The starting design was a helical minibinder of 68 residues that lay with its first two helices against a restriction endonuclease fold toxin-2 domain-containing protein from Streptomyces. All structures and outcomes described here were computed, and no measured affinity supports them.

Target sequence: MSDLLDAKFIGNPDRSPFISGSKIPDFIRSKITAKLDDEFGRYAAVINDPSNPLTGLRVITNHSGAVPYFQGLMQQHGIPGSVVVR

Starting binder sequence: MSEKERLEELETLFEEIFEEGTIEQKKEGIKFFKQELSEFPEEEARDFREKVAKAVEALLEELKEAEQ

A model of the two together, with the target as the first chain:
């Protein structure tokens, strides 16, 4: 039994869609976050399928400012796991 | 999280914006992509930089027609 790992590295936090208040244009933020929402929906389907030997999702990021975004996304989709800063 | 994968994500986003976006969204998008591209080595981003430059030319023509 293991966690699914997903590395979400922030290249420039000043323009990151995953950081509240960053300087990314709103319509671009929306396009990117919609893709993330779809991706996490697929994570939920895979992880919560009892036939899979997965316990949860571990999102690994390099920037603590992105933690609330990924935690919220996991909560919205019912995904067990954690967000880790490295 | 390779630079190649990031460029591919940016190119996909660029194509969506220029296929679907308003003139104002295209203008904002160009500023955004130029900023993002400044962080890549010239040789890795050459093709995408050329694509952005061609999109600027097309947008300028679109703006010229809209002002008539």
């Amino acid at each position: 039994m293991s966690d699914l790992l997903d590395a979400k590295f922030i290249g420039n936090p000043d323009r990151s869609p995953f950081i509240s208040g960053s300087k990314i244009p709103d319509f671009i933020r929306s396009k990117i976050t919609a893709k993330l929402d779809d991706e996490f929906g697929r994570y939920a389907a895979v992880i919560n399928d009892p036939s899979n030997p997965l316990t949860g999702l571990r999102v690994i990021t390099n920037h603590s400012g992105a933690v609330p975004y990924f935690q919220g996304l996991m909560q919205q989709h019912g995904i067990p796991g954690s967000v880790v800063v490295r | 999280m390779s630079e190649k994968e990031r460029l591919e994500e940016l190119e996909t986003l660029f194509e969506e914006i220029f296929e679907e976006g308003t003139i104002e969204q295209k203008k904002e998008g160009i500023k955004f992509f130029k900023q993002e591209l400044s962080e890549f080595p010239e040789e890795e981003a050459r093709d995408f930089r050329e694509k952005v430059a061609k999109a600027v030319e097309a947008l300028l023509e679109e703006l010229k027609e809209a002002e008539q």

On the first helix, Leu13 and Ile17 covered a target patch formed by Phe27, Ile28, Lys31 and Ile32, while Glu16 and Glu20 made salt bridges to target Lys35 and Lys31, respectively. On the second, Gln25 and Glu28 rested on target Phe27, and Phe32 lay against target Arg15, Ile24 and Ile28. Gln35, Glu36 and Glu39 surrounded the same arginine, and Glu39 also hydrogen-bonded to target Asn12.

Each mutant was built on the reference, the best design up to that point, and compared with it. Residues belong to the binder unless assigned to the target.

## Mutant 1

Serine in place of Leu13, tyrosine in place of Glu20, histidine in place of Gln25 and tyrosine in place of Phe32 were predicted to diminish binding sharply. No reliable pose emerged. All four original residues had touched the target, so the loss of leucine's nonpolar cover on target Lys31 and Ile32 was only one possible cause.

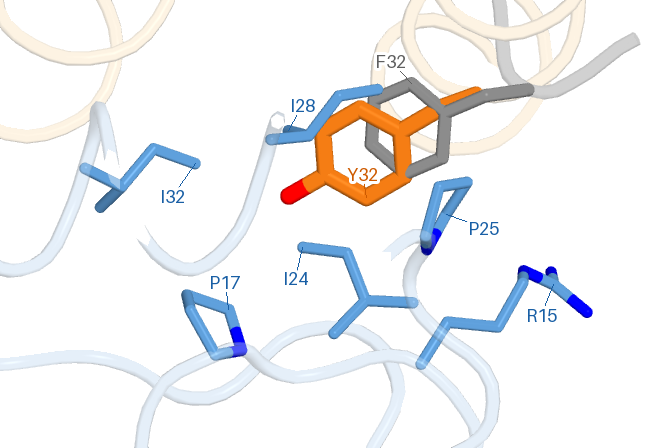
Tyrosine in place of Phe32 near target Arg15, Ile24 and Ile28, with the old side chain gray, the new one orange and target residues blue. These views use one predicted model apiece and draw its polar contacts as dashes; a bond that most other predictions lack is treated as absent in the text.

## Mutant 2

With glutamine in place of Met1 and tryptophan in place of Phe32, the modelled interface improved. Tryptophan kept the contacts with target Arg15, Ile24 and Ile28 and extended to target Pro25, while Glu16 gained a salt bridge to target Lys31. Gln1 lost methionine's faint contact with the target. The broader ring was the likelier contributor, though it was not tested alone. This mutant became the reference.

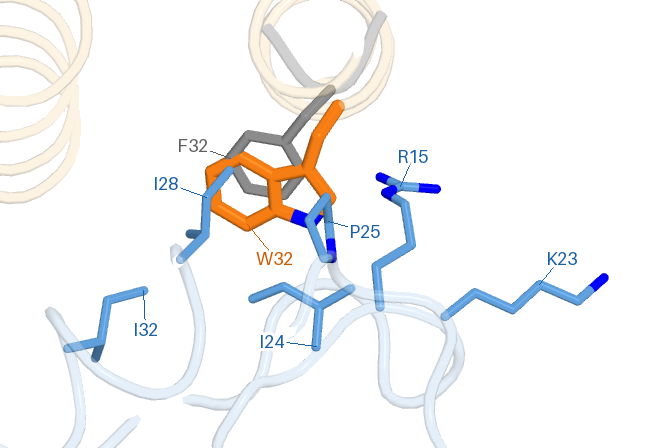
Tryptophan in place of Phe32, with target Arg15, Ile24, Pro25 and Ile28.

## Mutant 3

A mutant with methionine in place of Gln1, glutamine in place of both Glu16 and Glu36, and isoleucine in place of Phe33 was predicted to bind far more weakly. Its placement became uncertain. Glutamine resembles glutamate in shape but carries no charge, so the salt bridges to target Lys31, Lys35 and Arg15 were all forfeited, which may have contributed.

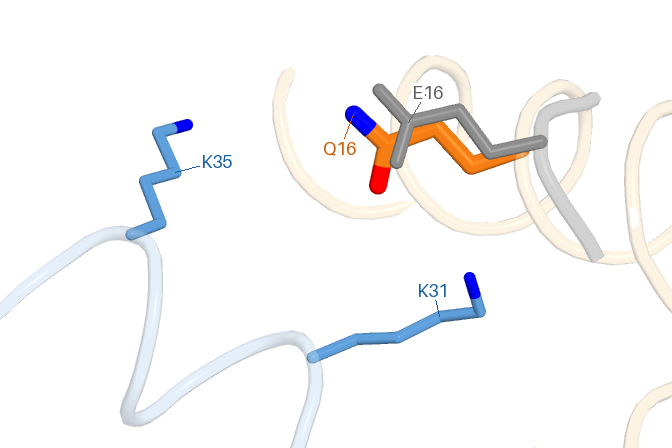
Glutamine in place of Glu16, beside target Lys31 and Lys35.

## Mutant 4

Glycine in place of Gln35 and lysine in place of Glu36 were predicted to boost binding. Glycine retained a backbone hydrogen bond to target Arg15, and lysine lay against that arginine where glutamate had formed a salt bridge. Glu39 lost a hydrogen bond to target Asn12 but settled against target Gly11, Asn12 and Arg15. That closer fit may have outweighed the lost charge pair. Both mutations were carried forward.

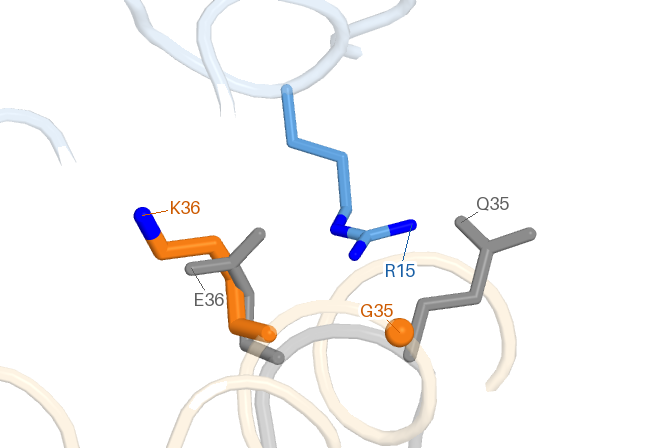
Glycine in place of Gln35 and lysine in place of Glu36, next to target Arg15.

## Mutant 5

Asparagine in place of both Gln25 and Gly29 was computed to be strongly unfavorable. The binder could not be placed with confidence. Gln25 had rested on target Phe27, which a shorter amide might not reach, and Gly29 had grazed target Phe27 and Ile28, where an added side chain might crowd the helix.

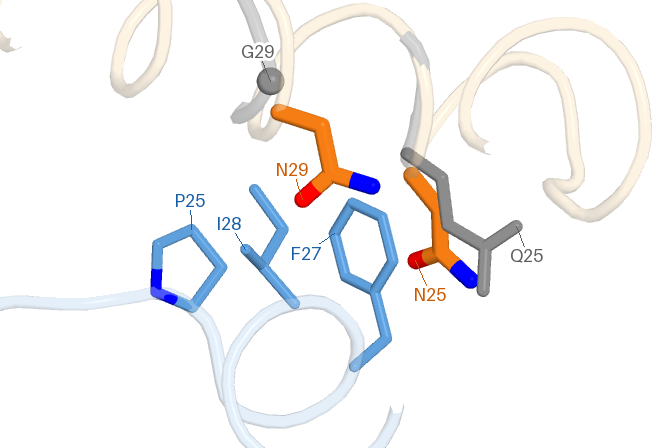
Asparagine in place of Gln25 and Gly29, laid onto the reference pose near target Phe27 and Ile28.

## Mutant 6

For leucine in place of Ile17 with asparagine in place of Gln25, the predicted effect was strongly negative, and no dependable pose was found. Both original residues had contacted target Phe27. Leucine is as large as isoleucine but branches farther from the backbone, which could alter that fit, although the recurring Asn25 was equally suspect.

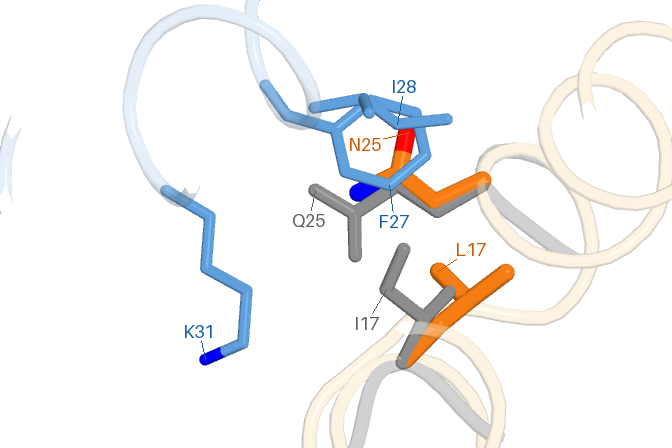
Leucine in place of Ile17 and asparagine in place of Gln25, overlaid on the reference pose with target Phe27, Ile28 and Lys31.

## Mutant 7

Lysine in place of both Glu8 and Glu65, methionine in place of Phe18 and arginine in place of Ala53 gave a design predicted to bind more tightly. None of these positions held a steady target contact before or after, and Glu28 drew back from target Pro25. The mutations made the acidic binder less negative, but the contacts did not explain the gain. This became the new reference.

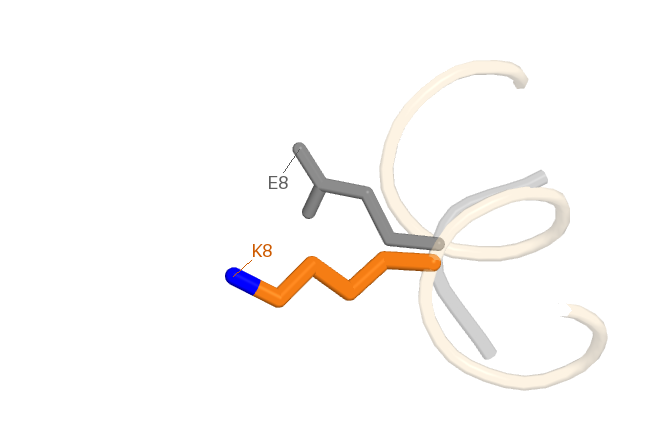
Lysine in place of Glu8, with no target residue close enough to draw.

## Mutant 8

With tryptophan in place of Glu16 and leucine in place of Ile17, the modelled interface deteriorated severely, leaving no trustworthy pose. A bulky, neutral ring could not reproduce the salt bridges to target Lys31 and Lys35, and leucine may have fitted poorly against target Phe27 and Ile28.

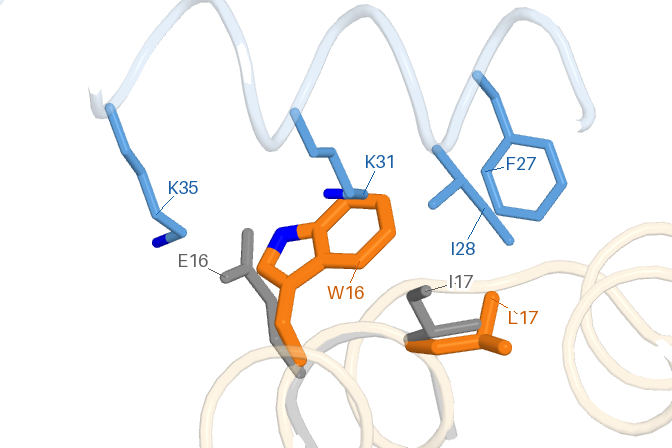
Tryptophan in place of Glu16 and leucine in place of Ile17, laid onto the reference pose beside target Phe27, Ile28, Lys31 and Lys35.

## Mutant 9

Valine in place of Ile17, alanine in place of Gly35, aspartate in place of Glu39 and proline in place of Glu42 were predicted to diminish binding. Valine kept isoleucine's partners, alanine added packing on target Arg15, and position 42 stayed clear of the target. Aspartate preserved the salt bridge to Arg15 but lost the packing on target Gly11, Asn12 and Arg15 and the hydrogen bond to the Asn12 backbone, probably through its shorter reach.

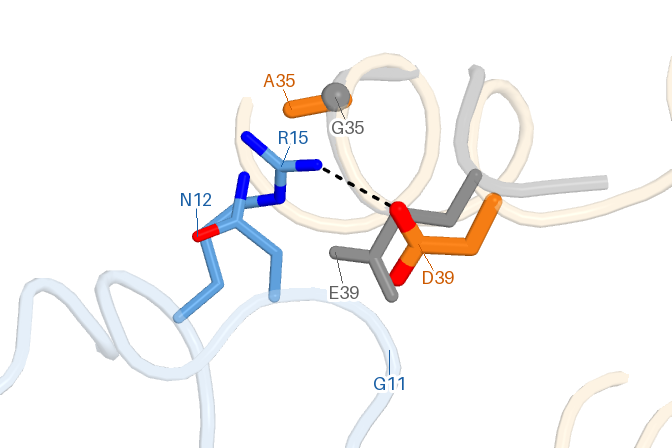
Aspartate in place of Glu39 and alanine in place of Gly35, with target Gly11, Asn12 and Arg15.

## Mutant 10

The predicted effect of asparagine in place of Phe33 and glutamine in place of Glu39 was strongly negative. Gln39 touched only target Gly11, and the backbone hydrogen bond of Gly35 moved from target Arg15 to Asn12. The arginine had thus lost its polar partners at both positions. Removing Phe33, which had only brushed target Ile28, might also have disturbed the binder's own core.

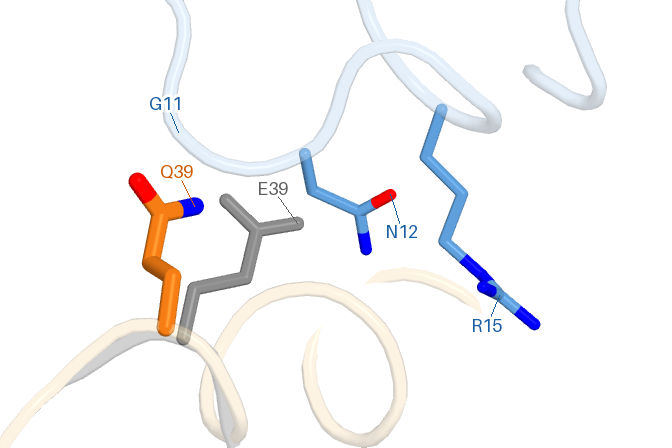
Glutamine in place of Glu39, near target Gly11, Asn12 and Arg15.

## Mutant 11

Proline in place of Glu42 and isoleucine in place of Leu63 left predicted binding essentially unchanged. Both positions lay on the third helix, without steady target contact in either design, and the reference was retained. Pro42 was therefore an unlikely cause of the decline in mutant 9.

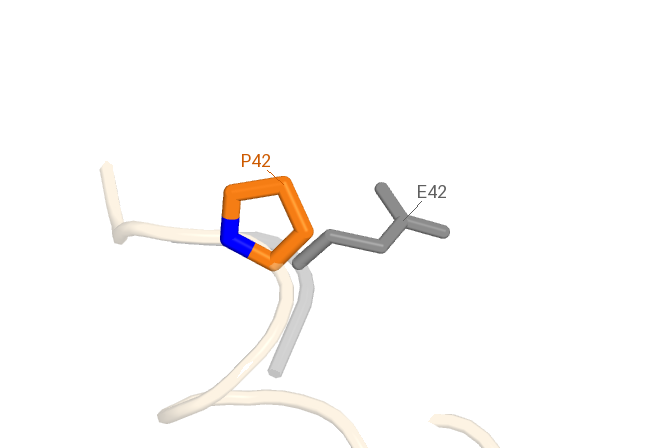
Proline in place of Glu42, with no target residue near enough to show.

## Mutant 12

Leucine in place of Arg6, histidine in place of Glu20, tryptophan in place of Glu28 and asparagine in place of Trp32 were computed to be highly unfavorable. No pose was well defined. Arg6 had rested on target Phe9, whereas both glutamates had been marginal. The most conspicuous loss was Trp32, whose packing from target Arg15 to Ile28 a small amide could hardly replace.

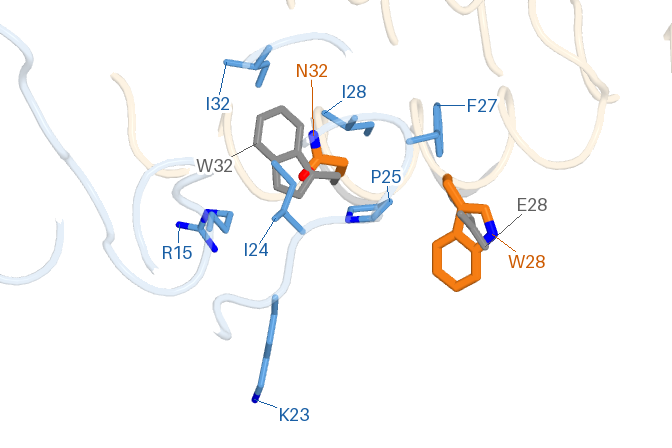
Asparagine in place of Trp32 and tryptophan in place of Glu28, overlaid on the reference pose with target Arg15, Ile24, Pro25, Phe27 and Ile28.

## Mutant 13

With methionine in place of Ile17 and proline in place of Glu20, the binder was predicted to bind more weakly. Methionine still met target Phe27, Ile28 and Lys31, and proline gave up only a faint contact with that lysine. The contacts explained little, though methionine's flexibility or proline's strain on the helix may have mattered.

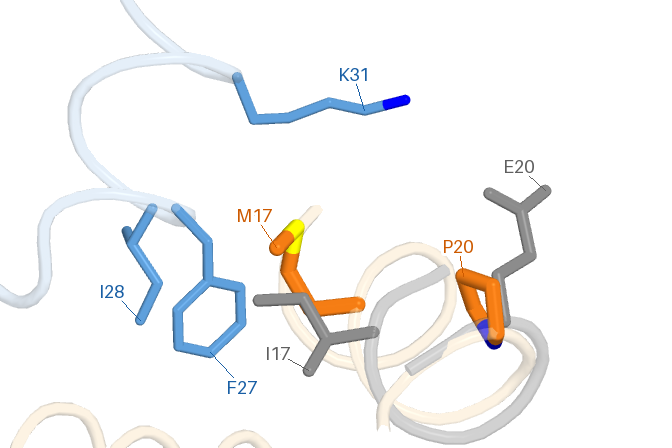
Methionine in place of Ile17 and proline in place of Glu20, beside target Phe27, Ile28 and Lys31.

## Mutant 14

The modelled interface deteriorated with valine in place of Ile17 and aspartate in place of Glu39. Valine no longer reached target Lys31. Aspartate held the salt bridge to target Arg15 and touched target Gly11 but lost Asn12, and a new hydrogen bond from Ser38 to the arginine did not compensate. As in mutant 9, shortening these two side chains together appeared costly.

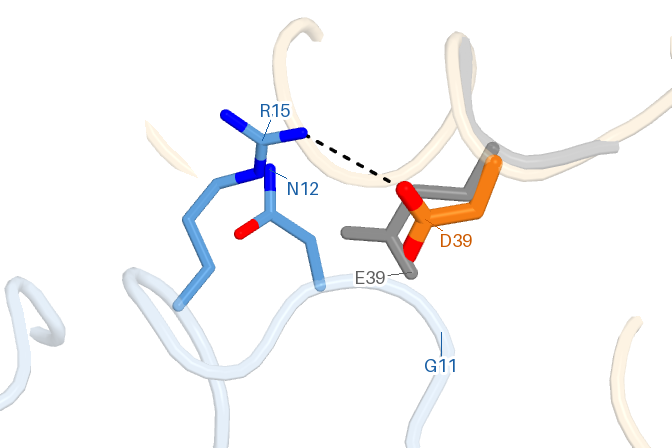
Aspartate in place of Glu39, with target Gly11, Asn12 and Arg15.

## Mutant 15

Valine in place of Trp32 and lysine in place of Gly35 were predicted to diminish binding greatly, and the binder's position was left unresolved. Valine offered neither tryptophan's broad surface nor its hydrogen bond to the backbone of target Arg15. Lysine, meanwhile, put bulk and positive charge where glycine's backbone had bonded to that arginine.

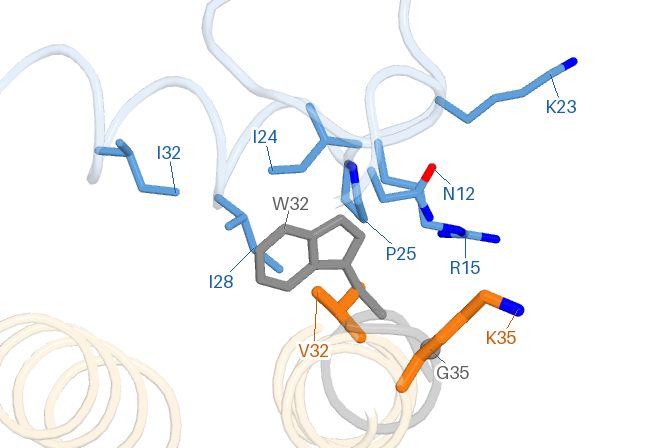
Valine in place of Trp32 and lysine in place of Gly35, near target Arg15, Ile24, Pro25 and Ile28.

## Mutant 16

Alanine in place of Lys34 with glutamate in place of Lys36 was computed to be unfavorable. Position 34 made no steady target contact. Glu36 restored the original salt bridge to target Arg15, but Glu39 lost its hold on target Gly11 and the Asn12 backbone. Together with mutant 4, this suggested that a second acid at the arginine compromised the placement of Glu39.

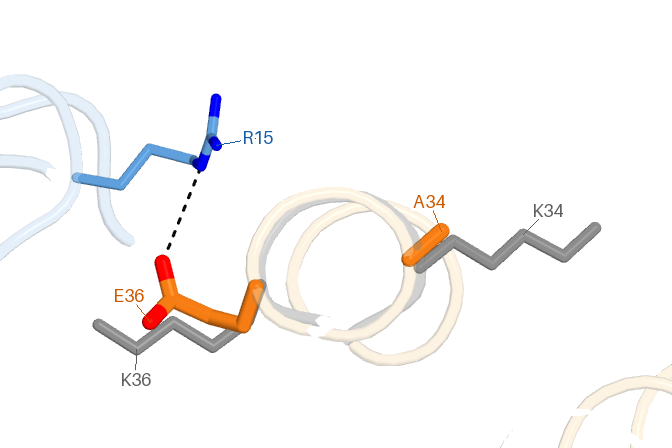
Glutamate in place of Lys36 and alanine in place of Lys34, shown with target Arg15.

## Mutant 17

A mutant carrying valine in place of Glu28 and leucine in place of Lys36 was predicted to bind much more weakly. Marginal contacts became fuller ones, valine's with target Pro25 and Phe27 and leucine's with target Arg15. However, Arg6 left target Phe9, Glu16 lost its salt bridge to target Lys31, and the Trp32 hydrogen bond moved from the backbone of target Arg15 to that of Lys23. The added nonpolar packing seemed to have shifted the binder at the expense of other contacts.

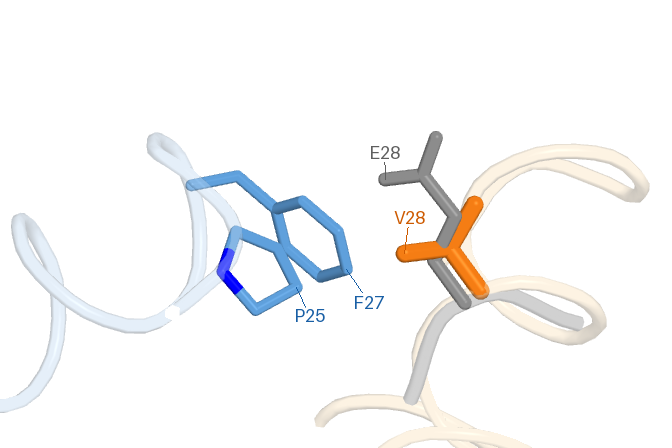
Valine in place of Glu28, with target Pro25 and Phe27.

## Mutant 18

Arginine in place of Glu16, methionine in place of Gln25, histidine in place of Phe33 and aspartate in place of Glu39 had a strongly negative predicted effect. No credible pose remained. Arginine would face like charges at target Lys31 and Lys35, but the other mutations also altered contacts, including those with target Phe27 and Asn12, so the cause could not be isolated.

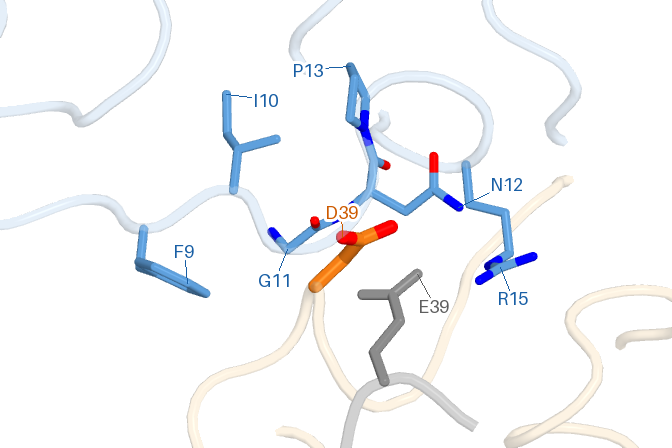
Aspartate in place of Glu39, laid onto the reference pose near target Gly11, Asn12 and Arg15.

## The final design and the target's preferences

Mutant 7 was the best design overall, with a confidently modelled interface and predicted binding far stronger than at the start. It carried Gln1, Lys8, Met18, Trp32, Gly35, Lys36, Arg53 and Lys65.

Final binder sequence: QSEKERLKELETLFEEIMEEGTIEQKKEGIKWFKGKLSEFPEEEARDFREKVRKAVEALLEELKKAEQ

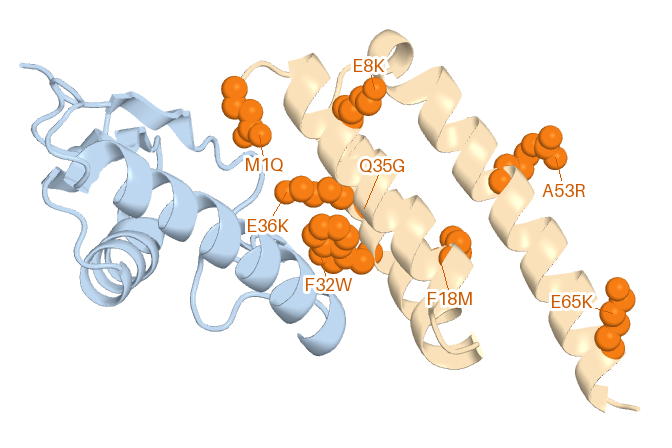
The final complex, with the target pale blue, the binder pale orange and side chains that differ from the start as orange spheres.

Because mutations always came in groups, these preferences remained inferences. The predictions favored tryptophan at position 32, spanning target Arg15, Ile24, Pro25 and Ile28. Beside it, they favored nonpolar Leu13 and Ile17 over the target helix bearing Phe27 to Ile32, with Gln25 on target Phe27 and Arg6 on target Phe9. Glutamates flanked this center: Glu16 paired with target Lys31 and Lys35, and Glu39 supplied both the charge for target Arg15 and the length to reach Asn12. Glycine at 35 and lysine at 36 accompanied that fit.

The predictions disfavored mutants that removed the charge at 16, shortened or neutralized 39, shrank 32, or replaced Ile17 or Gln25, even with similar residues. They also argued against restoring the acid at 36 or making 28 and 36 nonpolar together, since the contacts gained there came with losses elsewhere.